Reading a designed interface: one binder against an ASCH domain-containing protein

The target is an ASCH domain-containing protein from Microbacteriaceae, and the sequence shown may be only one domain of it. The binder is a 73-residue miniprotein. Everything said here about structure and binding is computed, not measured.

Target sequence: MSIHGRWADAILDGRKQVEFRKRRLASDIETVLVYATAPVSKIVGSFTIDRIESGSPADIWERFGHVGVIPKDEFFSYYEGAAFAFAIVVSDTERFDVPIPLDSIEPRPAVPQSFAYLPAREAIAV

The site is built around an exposed target strand, Glu30 to Pro39. Beside it lie a nonpolar patch (Leu25, Ile29, Val32, Phe47, Ile49, Ile88), a basic stretch (Arg21, Lys22, Arg23) and acidic residues such as Asp28.

Starting binder sequence: MLVLFFYFSDRGVQVTVSSRDDGDGDDYDLTFSYRLSDNLFFSEEPIDPEIAREIREIARRVFRLVLRRRRRA

In the starting model, the binder's first strand pairs backbone to backbone with target residues Glu30, Thr31, Leu33, Tyr35 and Thr37, while its helix lies over Tyr35, Leu102 and Ile105. This design is the first baseline.

The first mutant is Y7T/S19G/L65M. Tyr7 sits among Leu25, Ile29, Val32, Ile49 and Ile88; Ser19 grazes His4 and Gly5; Leu65 packs against Leu33 and Ile43. Y7T/S19G/L65M, within the binding region of the binder, is predicted to disfavor binding strongly. The model no longer places the binder with confidence, so no new contacts can be read. Threonine is much smaller than tyrosine and probably fills the nonpolar patch poorly. The baseline stays.

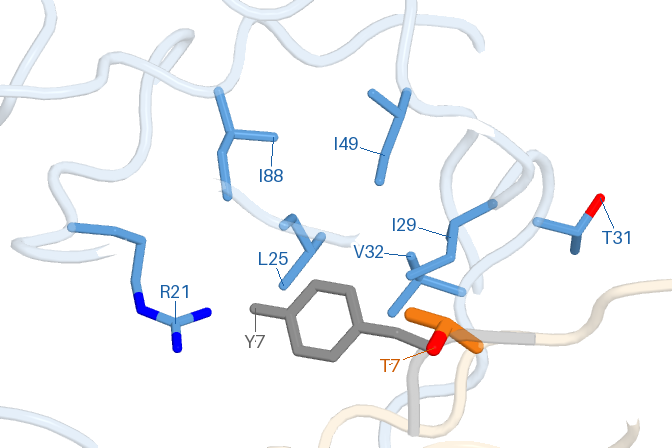
Close-up of Y7T, with the old side chain in gray, the new one in orange and target residues, including Leu25, Val32 and Ile88, in blue. Dashes in these pictures mark polar contacts in a single prediction; the discussion ignores those that don't recur across predictions.

The next mutant is Q14E/D27F/T31D. Gln14 packs on Leu25 and Ile29 and hydrogen-bonds to the backbone of Ala26; Asp27 rests on Tyr78; Thr31 only brushes Arg23. Note on Q14E/D27F/T31D: predicted binding goes up. Glu14 now forms salt bridges with Arg21 and Arg23, and Asp31 forms one with Lys22 while packing on Tyr78. Phe27 has no steady contact. Acidic side chains likely suit this basic stretch, though the three mutations are not separated. All three carry into the new baseline.

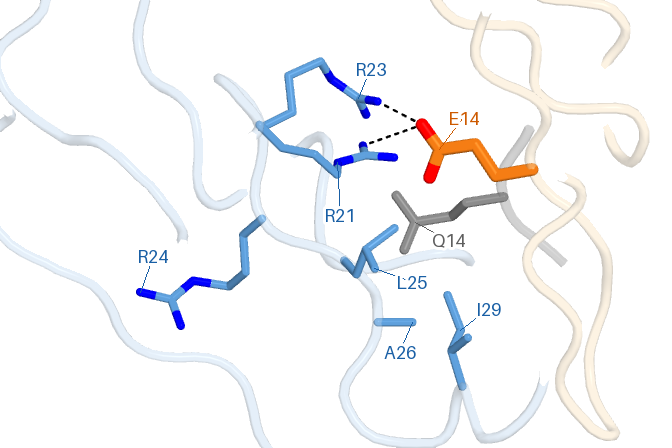
Close-up of Q14E, with target residues Arg21, Arg23, Leu25 and Ile29.

D10H/S18D/S37N follows. Asp10 has no steady target contact, Ser18 lightly touches Trp7 and Ala8, and Ser37 packs on Phe115. Assuming the binder acquires D10H/S18D/S37N, the complex is predicted to be far less stable. Its binding pose is too uncertain to interpret. One possible factor is the charge that S18D puts beside the nonpolar Trp7 and Ala8. The baseline is unchanged.

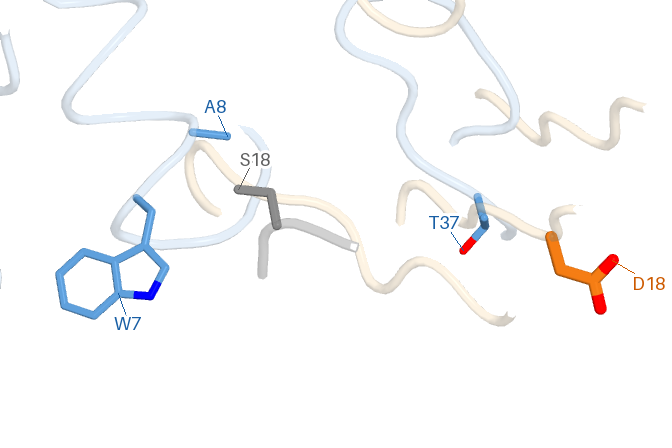
Close-up of S18D laid onto the earlier design's pose, with target residues Trp7, Ala8 and Thr37.

In S9H/R64F/R68V, Ser9 packs on Asp28 and Ile29, while the helix residues Arg64 and Arg68 make only slight contact with Arg108 and Ile105. Modeling suggests that S9H/R64F/R68V, versus the baseline, greatly loosens binding to the target. Again no reliable pose emerges. Histidine is bulkier than serine and may crowd the first strand, but the mutations are not tested apart. The baseline is kept.

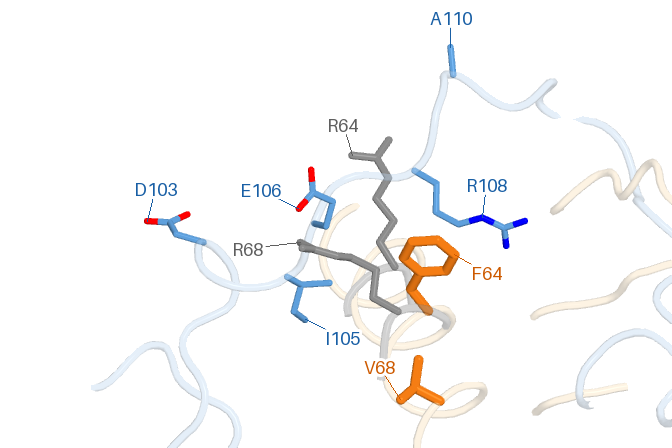
Close-up of R64F and R68V, with target residues Asp103, Ile105, Glu106 and Arg108.

T16Q/L40D/R64M comes next. Thr16 grazes Arg21, Leu40 touches nothing steadily, and Arg64 grazes Arg108. T16Q/L40D/R64M is predicted to have a neutral influence on binding to the target. Gln16 hydrogen-bonds to Arg21 and packs on it, Met64 packs on Arg108 and Val111, and Asp40 remains without a steady contact. Elsewhere Arg35 loses Leu118 and Ser37 loses Phe115, so gains and losses may simply cancel. The baseline stays as it was.

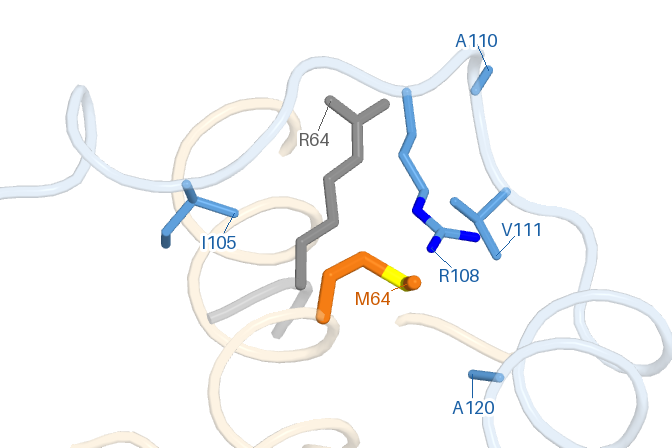
Close-up of R64M, with target residues Ile105, Arg108 and Val111.

The D31M/R61L mutant alters Asp31, which holds Lys22 in a salt bridge and packs on Tyr78, and Arg61, which packs on Leu102. Note on D31M/R61L: predicted binding goes down. Met31 packs on Arg21 and Arg23 instead, and Leu61 still packs on Leu102. Methionine has no charge with which to replace the lost salt bridge, a likely contributor. The baseline remains.

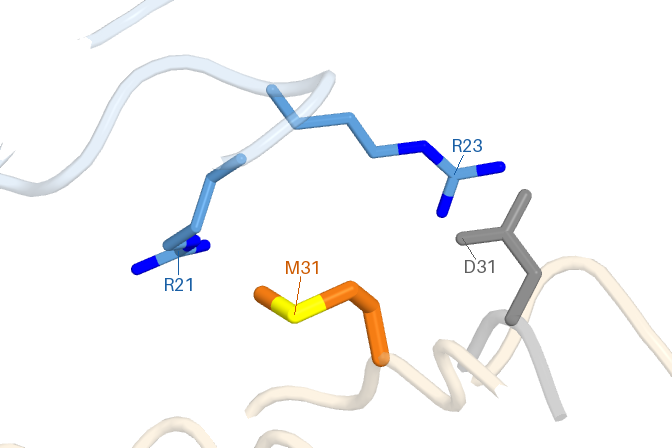
Close-up of D31M, the old binder laid onto the new pose, with target residues Arg21 and Arg23.

L4I/F8N/L40F changes two residues of the pairing strand. Leu4 pairs with the backbone of Tyr35 and packs on Tyr35 and Thr37; Phe8 pairs with the backbone of Glu30 and Thr31 and packs on Leu33; Leu40 has no steady contact. Assuming the binder acquires L4I/F8N/L40F, the complex is predicted to be far less stable. The model gives no dependable placement. Asparagine is polar and probably a poor partner for Leu33. The baseline is retained.

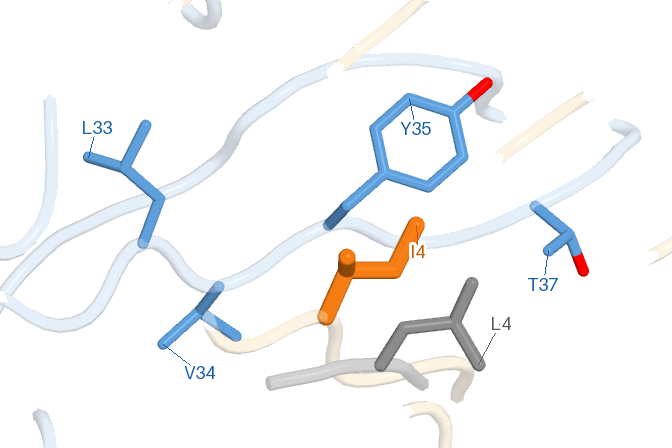
Close-up of L4I laid onto the earlier design's pose, with target residues Leu33, Val34, Tyr35 and Thr37.

M1K/F8L revisits Phe8, together with Met1, which packs on His4, Thr37 and Pro39. The modeled complex suggests that M1K/F8L, versus the baseline, loosens binding to the target. Leu8 keeps the backbone pairing and packs on Thr31 and Leu33, whereas Lys1 merely skims Thr37 and Ala38. The charged lysine may replace methionine's nonpolar contacts poorly. The baseline does not change.

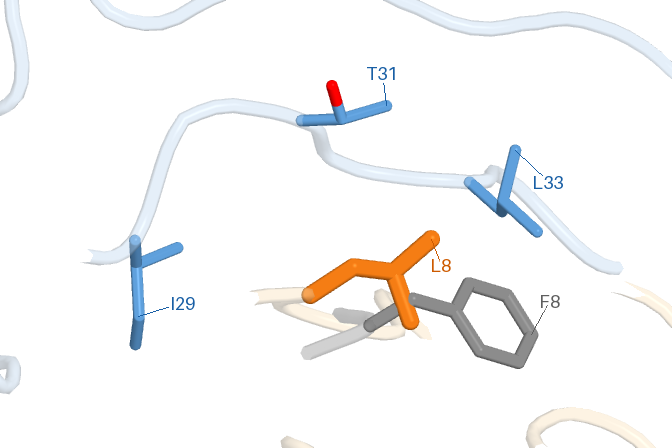
Close-up of F8L, with target residues Ile29, Thr31 and Leu33.

In R35Q/I58F, Arg35 packs on Leu118 but lies near the like-charged Arg23, and Ile58 packs on Tyr35 of the target. R35Q/I58F is predicted to disfavor binding strongly. No trustworthy pose is left to examine. Phenylalanine is larger than isoleucine and may fit badly against Tyr35; removing the positive charge at position 35 does not rescue the pair. The baseline stands.

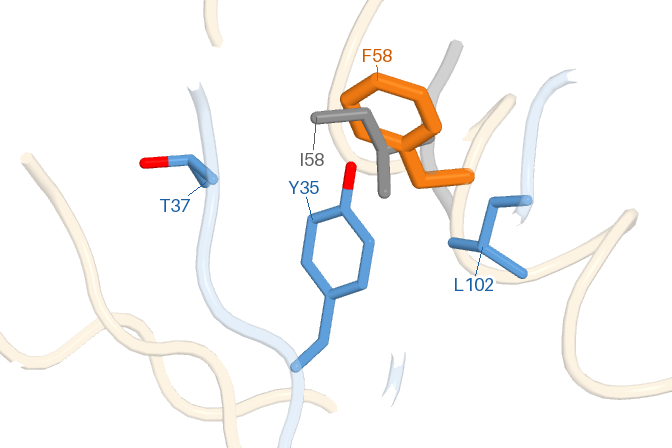
Close-up of I58F, with target residues Tyr35, Thr37 and Leu102.

F5I/S18R/R64V starts from Phe5, packed among Ala8, Ile11, Glu19, Val32, Val34 and Phe47; Ser18, lightly touching Trp7 and Ala8; and Arg64, grazing Arg108. Note on F5I/S18R/R64V: predicted binding goes up. Ile5 now packs on Trp7 and Phe47. Arg18 packs on Trp7, forms a salt bridge with Glu19 and hydrogen-bonds to the backbone of Phe20. Val64 touches Ile105 slightly. The opposite charges of Arg18 and Glu19 plausibly help, though credit cannot be divided. The new baseline carries all three mutations.

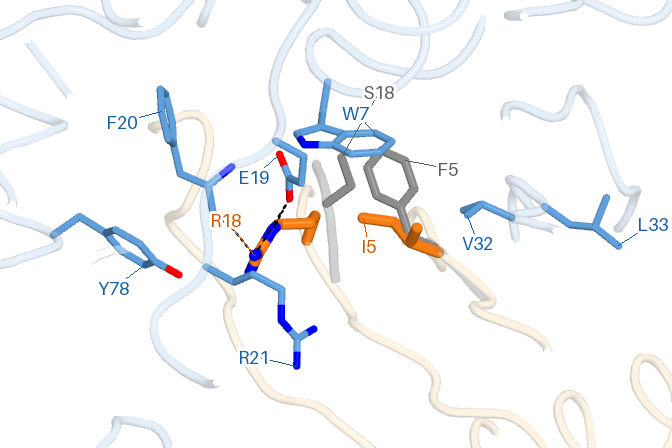
Close-up of F5I and S18R, with target residues Trp7, Glu19, Phe20 and Val32.

The F27W/E44Y/I58L mutant replaces Phe27, which now packs on Arg6, Val69 and Ile70; Glu44, salt-bridged to Lys22; and Ile58, on Tyr35. Assuming the binder acquires F27W/E44Y/I58L, the complex is predicted to be less stable. Trp27 packs on Trp7, Ile70 and Tyr78, Tyr44 on Lys22 and Arg23, and Leu58 still on Tyr35. The loss of Glu44's charge, and with it the salt bridge, may matter. The baseline is unaltered.

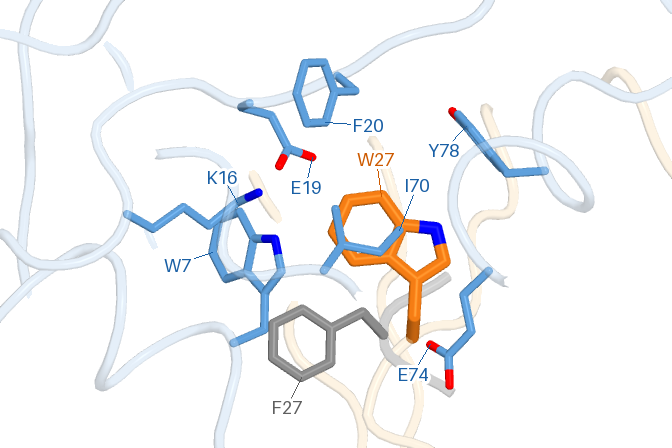
Close-up of F27W, with target residues Trp7, Ile70, Glu74 and Tyr78.

D31S/R70I tests Asp31 again. It bridges to Lys22 and hydrogen-bonds to Tyr78; Arg70 has no steady contact. The modeled complex suggests that D31S/R70I, versus the baseline, loosens binding to the target. Ser31 only brushes Arg21 and Arg23, and Ile70 still touches nothing steadily. Serine, like methionine, lacks the charge to hold Lys22, which probably contributes. The baseline persists.

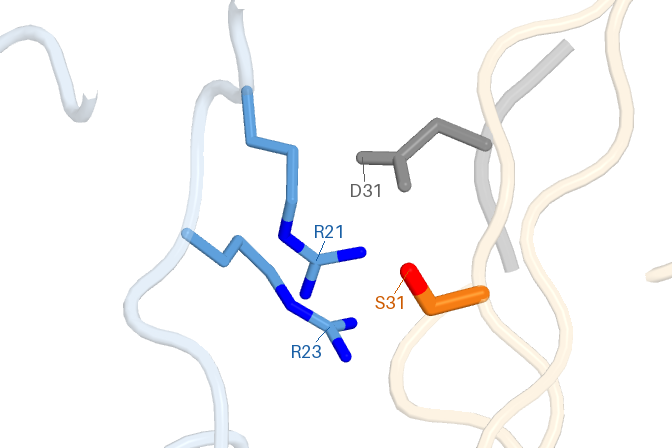
Close-up of D31S, the old binder laid onto the new pose, with target residues Arg21 and Arg23.

V3M/V62W alters Val3, which packs on Trp7 and Ala8, and Val62, which packs on Leu102. V3M/V62W is predicted to disfavor binding to the target. Met3 moves to Ala8 and Ala36, and Trp62 finds no steady contact. Tryptophan may be too bulky for valine's place beside Leu102. The baseline is not replaced.

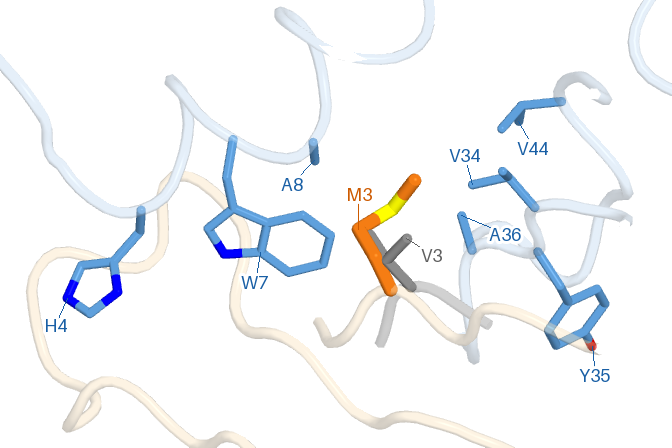
Close-up of V3M, with target residues Trp7, Ala8, Tyr35 and Ala36.

Y28N/S43A removes Tyr28, which hydrogen-bonds to Lys16, Glu19 and the backbone of Phe20 and packs on Phe20, Ile70 and Tyr78. Ser43 pairs through its backbone with Leu118. Note on Y28N/S43A: predicted binding goes down. Asn28 reaches nothing steadily, while Ala43 keeps its pairing and adds Tyr117. Asparagine lacks the aromatic ring that packs here, a likely part of the loss. The baseline holds.

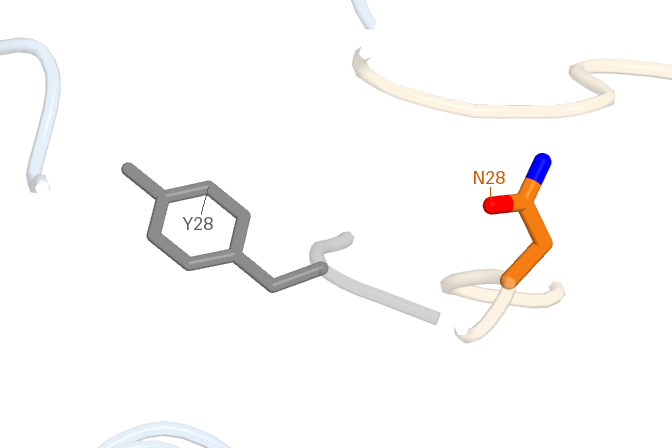
Close-up of Y28N, the old binder laid onto the new pose, with no target residue close enough to be drawn.

In D10Y/G23A/E44K, Asp10 lies near the like-charged Glu30, Gly23 grazes Arg6, and Glu44 bridges to Lys22. Assuming the binder acquires D10Y/G23A/E44K, the complex is predicted to be far less stable. The predicted arrangement is too unsure to describe. Lysine at position 44 would probably repel Lys22. The baseline stays in place.

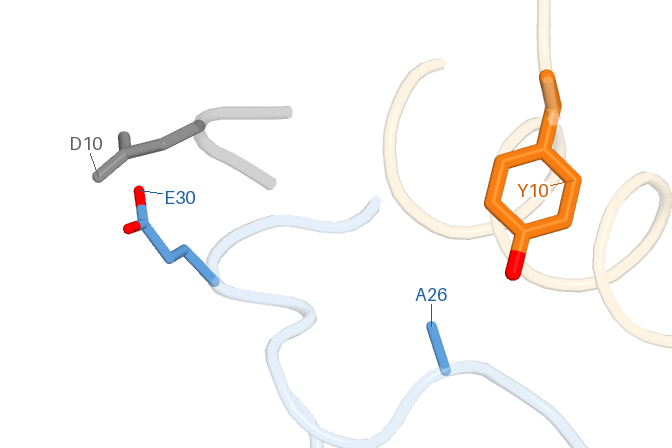
Close-up of D10Y laid onto the earlier design's pose, with target residues Ala26 and Glu30.

R20D/D26P concerns two loop residues. Arg20 has no steady contact; Asp26 packs on Glu74, whose charge is like its own. The modeled complex suggests that R20D/D26P, versus the baseline, tightens binding to the target. Asp20 packs on Gly5 and Trp7 and hydrogen-bonds to the backbone of Arg6, Trp7 and Ala8, while the backbone of Pro26 hydrogen-bonds to Arg6. Asp20's new polar contacts offer a plausible reason, but D26P is not tested separately. Both mutations enter the baseline.

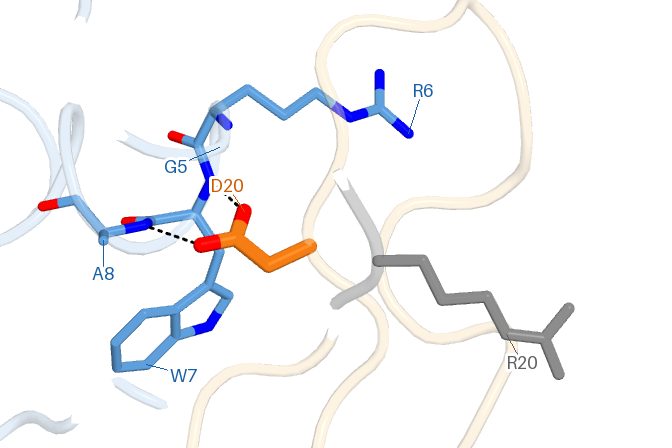
Close-up of R20D, with target residues Gly5, Arg6, Trp7 and Ala8.

R53E/R60S lies on the helix: Arg53 has no steady target contact and Arg60 only grazes Pro107. R53E/R60S is predicted to disfavor binding strongly. Glu53 still touches nothing steadily, and Ser60 brushes Pro107 and Arg108. Elsewhere, Glu14 loses its salt bridge with Arg23 and Phe6 its packing on Leu33. The contacts do not explain why so large a drop follows. The baseline is preserved.

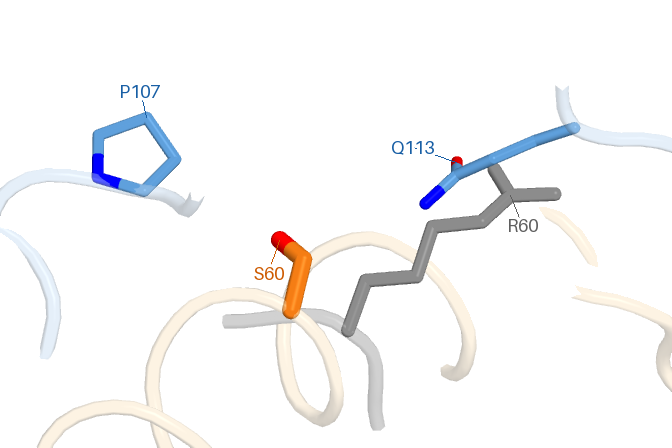
Close-up of R60S, with target residues Pro107 and Gln113.

L40R/F41L/L65F changes Leu40 and Phe41, neither in steady contact, and Leu65, which packs on Ile105. Note on L40R/F41L/L65F: predicted binding goes down. Phe65 gains Leu33, Ile43 and Ile100 while keeping Ile105; Arg40 and Leu41 still make no steady contact. Val3 and Ile5, however, lose Trp7, and Phe6 loses Leu33, which may outweigh the local gain. The baseline is final.

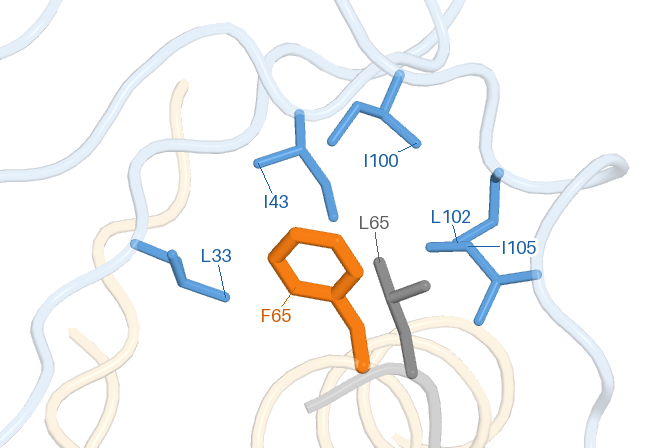
Close-up of L65F, with target residues Leu33, Ile43, Ile100 and Ile105.

The best design is therefore the R20D/D26P mutant, which also carries Q14E, D27F, T31D, F5I, S18R and R64V. Its predicted binding is far stronger than that of the starting design.

Final binder sequence: MLVLIFYFSDRGVEVTVRSDDDGDGPFYDLDFSYRLSDNLFFSEEPIDPEIAREIREIARRVFVLVLRRRRRA

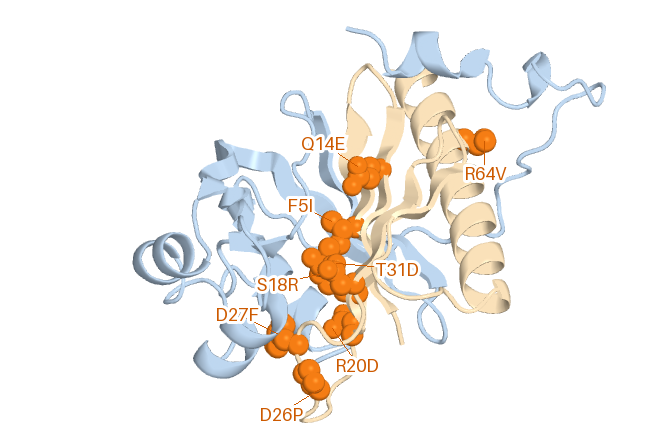
The whole final complex, with the target in pale blue, the binder in pale orange and the side chains that differ from the start as orange spheres.

What does this target want from a binder? The predictions favor a first strand that pairs with target residues Glu30 to Thr37 and presents nonpolar or aromatic side chains: Leu4, Ile5, Phe6, Tyr7 and Phe8. Mutants that change positions 4, 7 or 8 all fare worse, though always with other mutations alongside.

Around this core, charge should be matched. Acids at 14, 31 and 44 face Arg21, Lys22 and Arg23; both replacements tried at 31, and both at 44, come in weaker mutants. Arg18 answers Glu19, and Asp20 meets the backbone of Arg6 to Ala8. Tyr28 supplies both a ring and hydrogen bonds. On the helix, Ile58 and Leu65 are best kept, since neither of the two substitutes tried at each appears in a better mutant. Position 64 tolerates methionine or valine in the combinations tested.

The predictions advise against a small residue at 7, a polar one at 8, a lysine facing Lys22, and the loss of Asp31's charge. They also counsel caution where contacts look unimportant: R53E/R60S touches little of the target, yet is predicted to cost a great deal.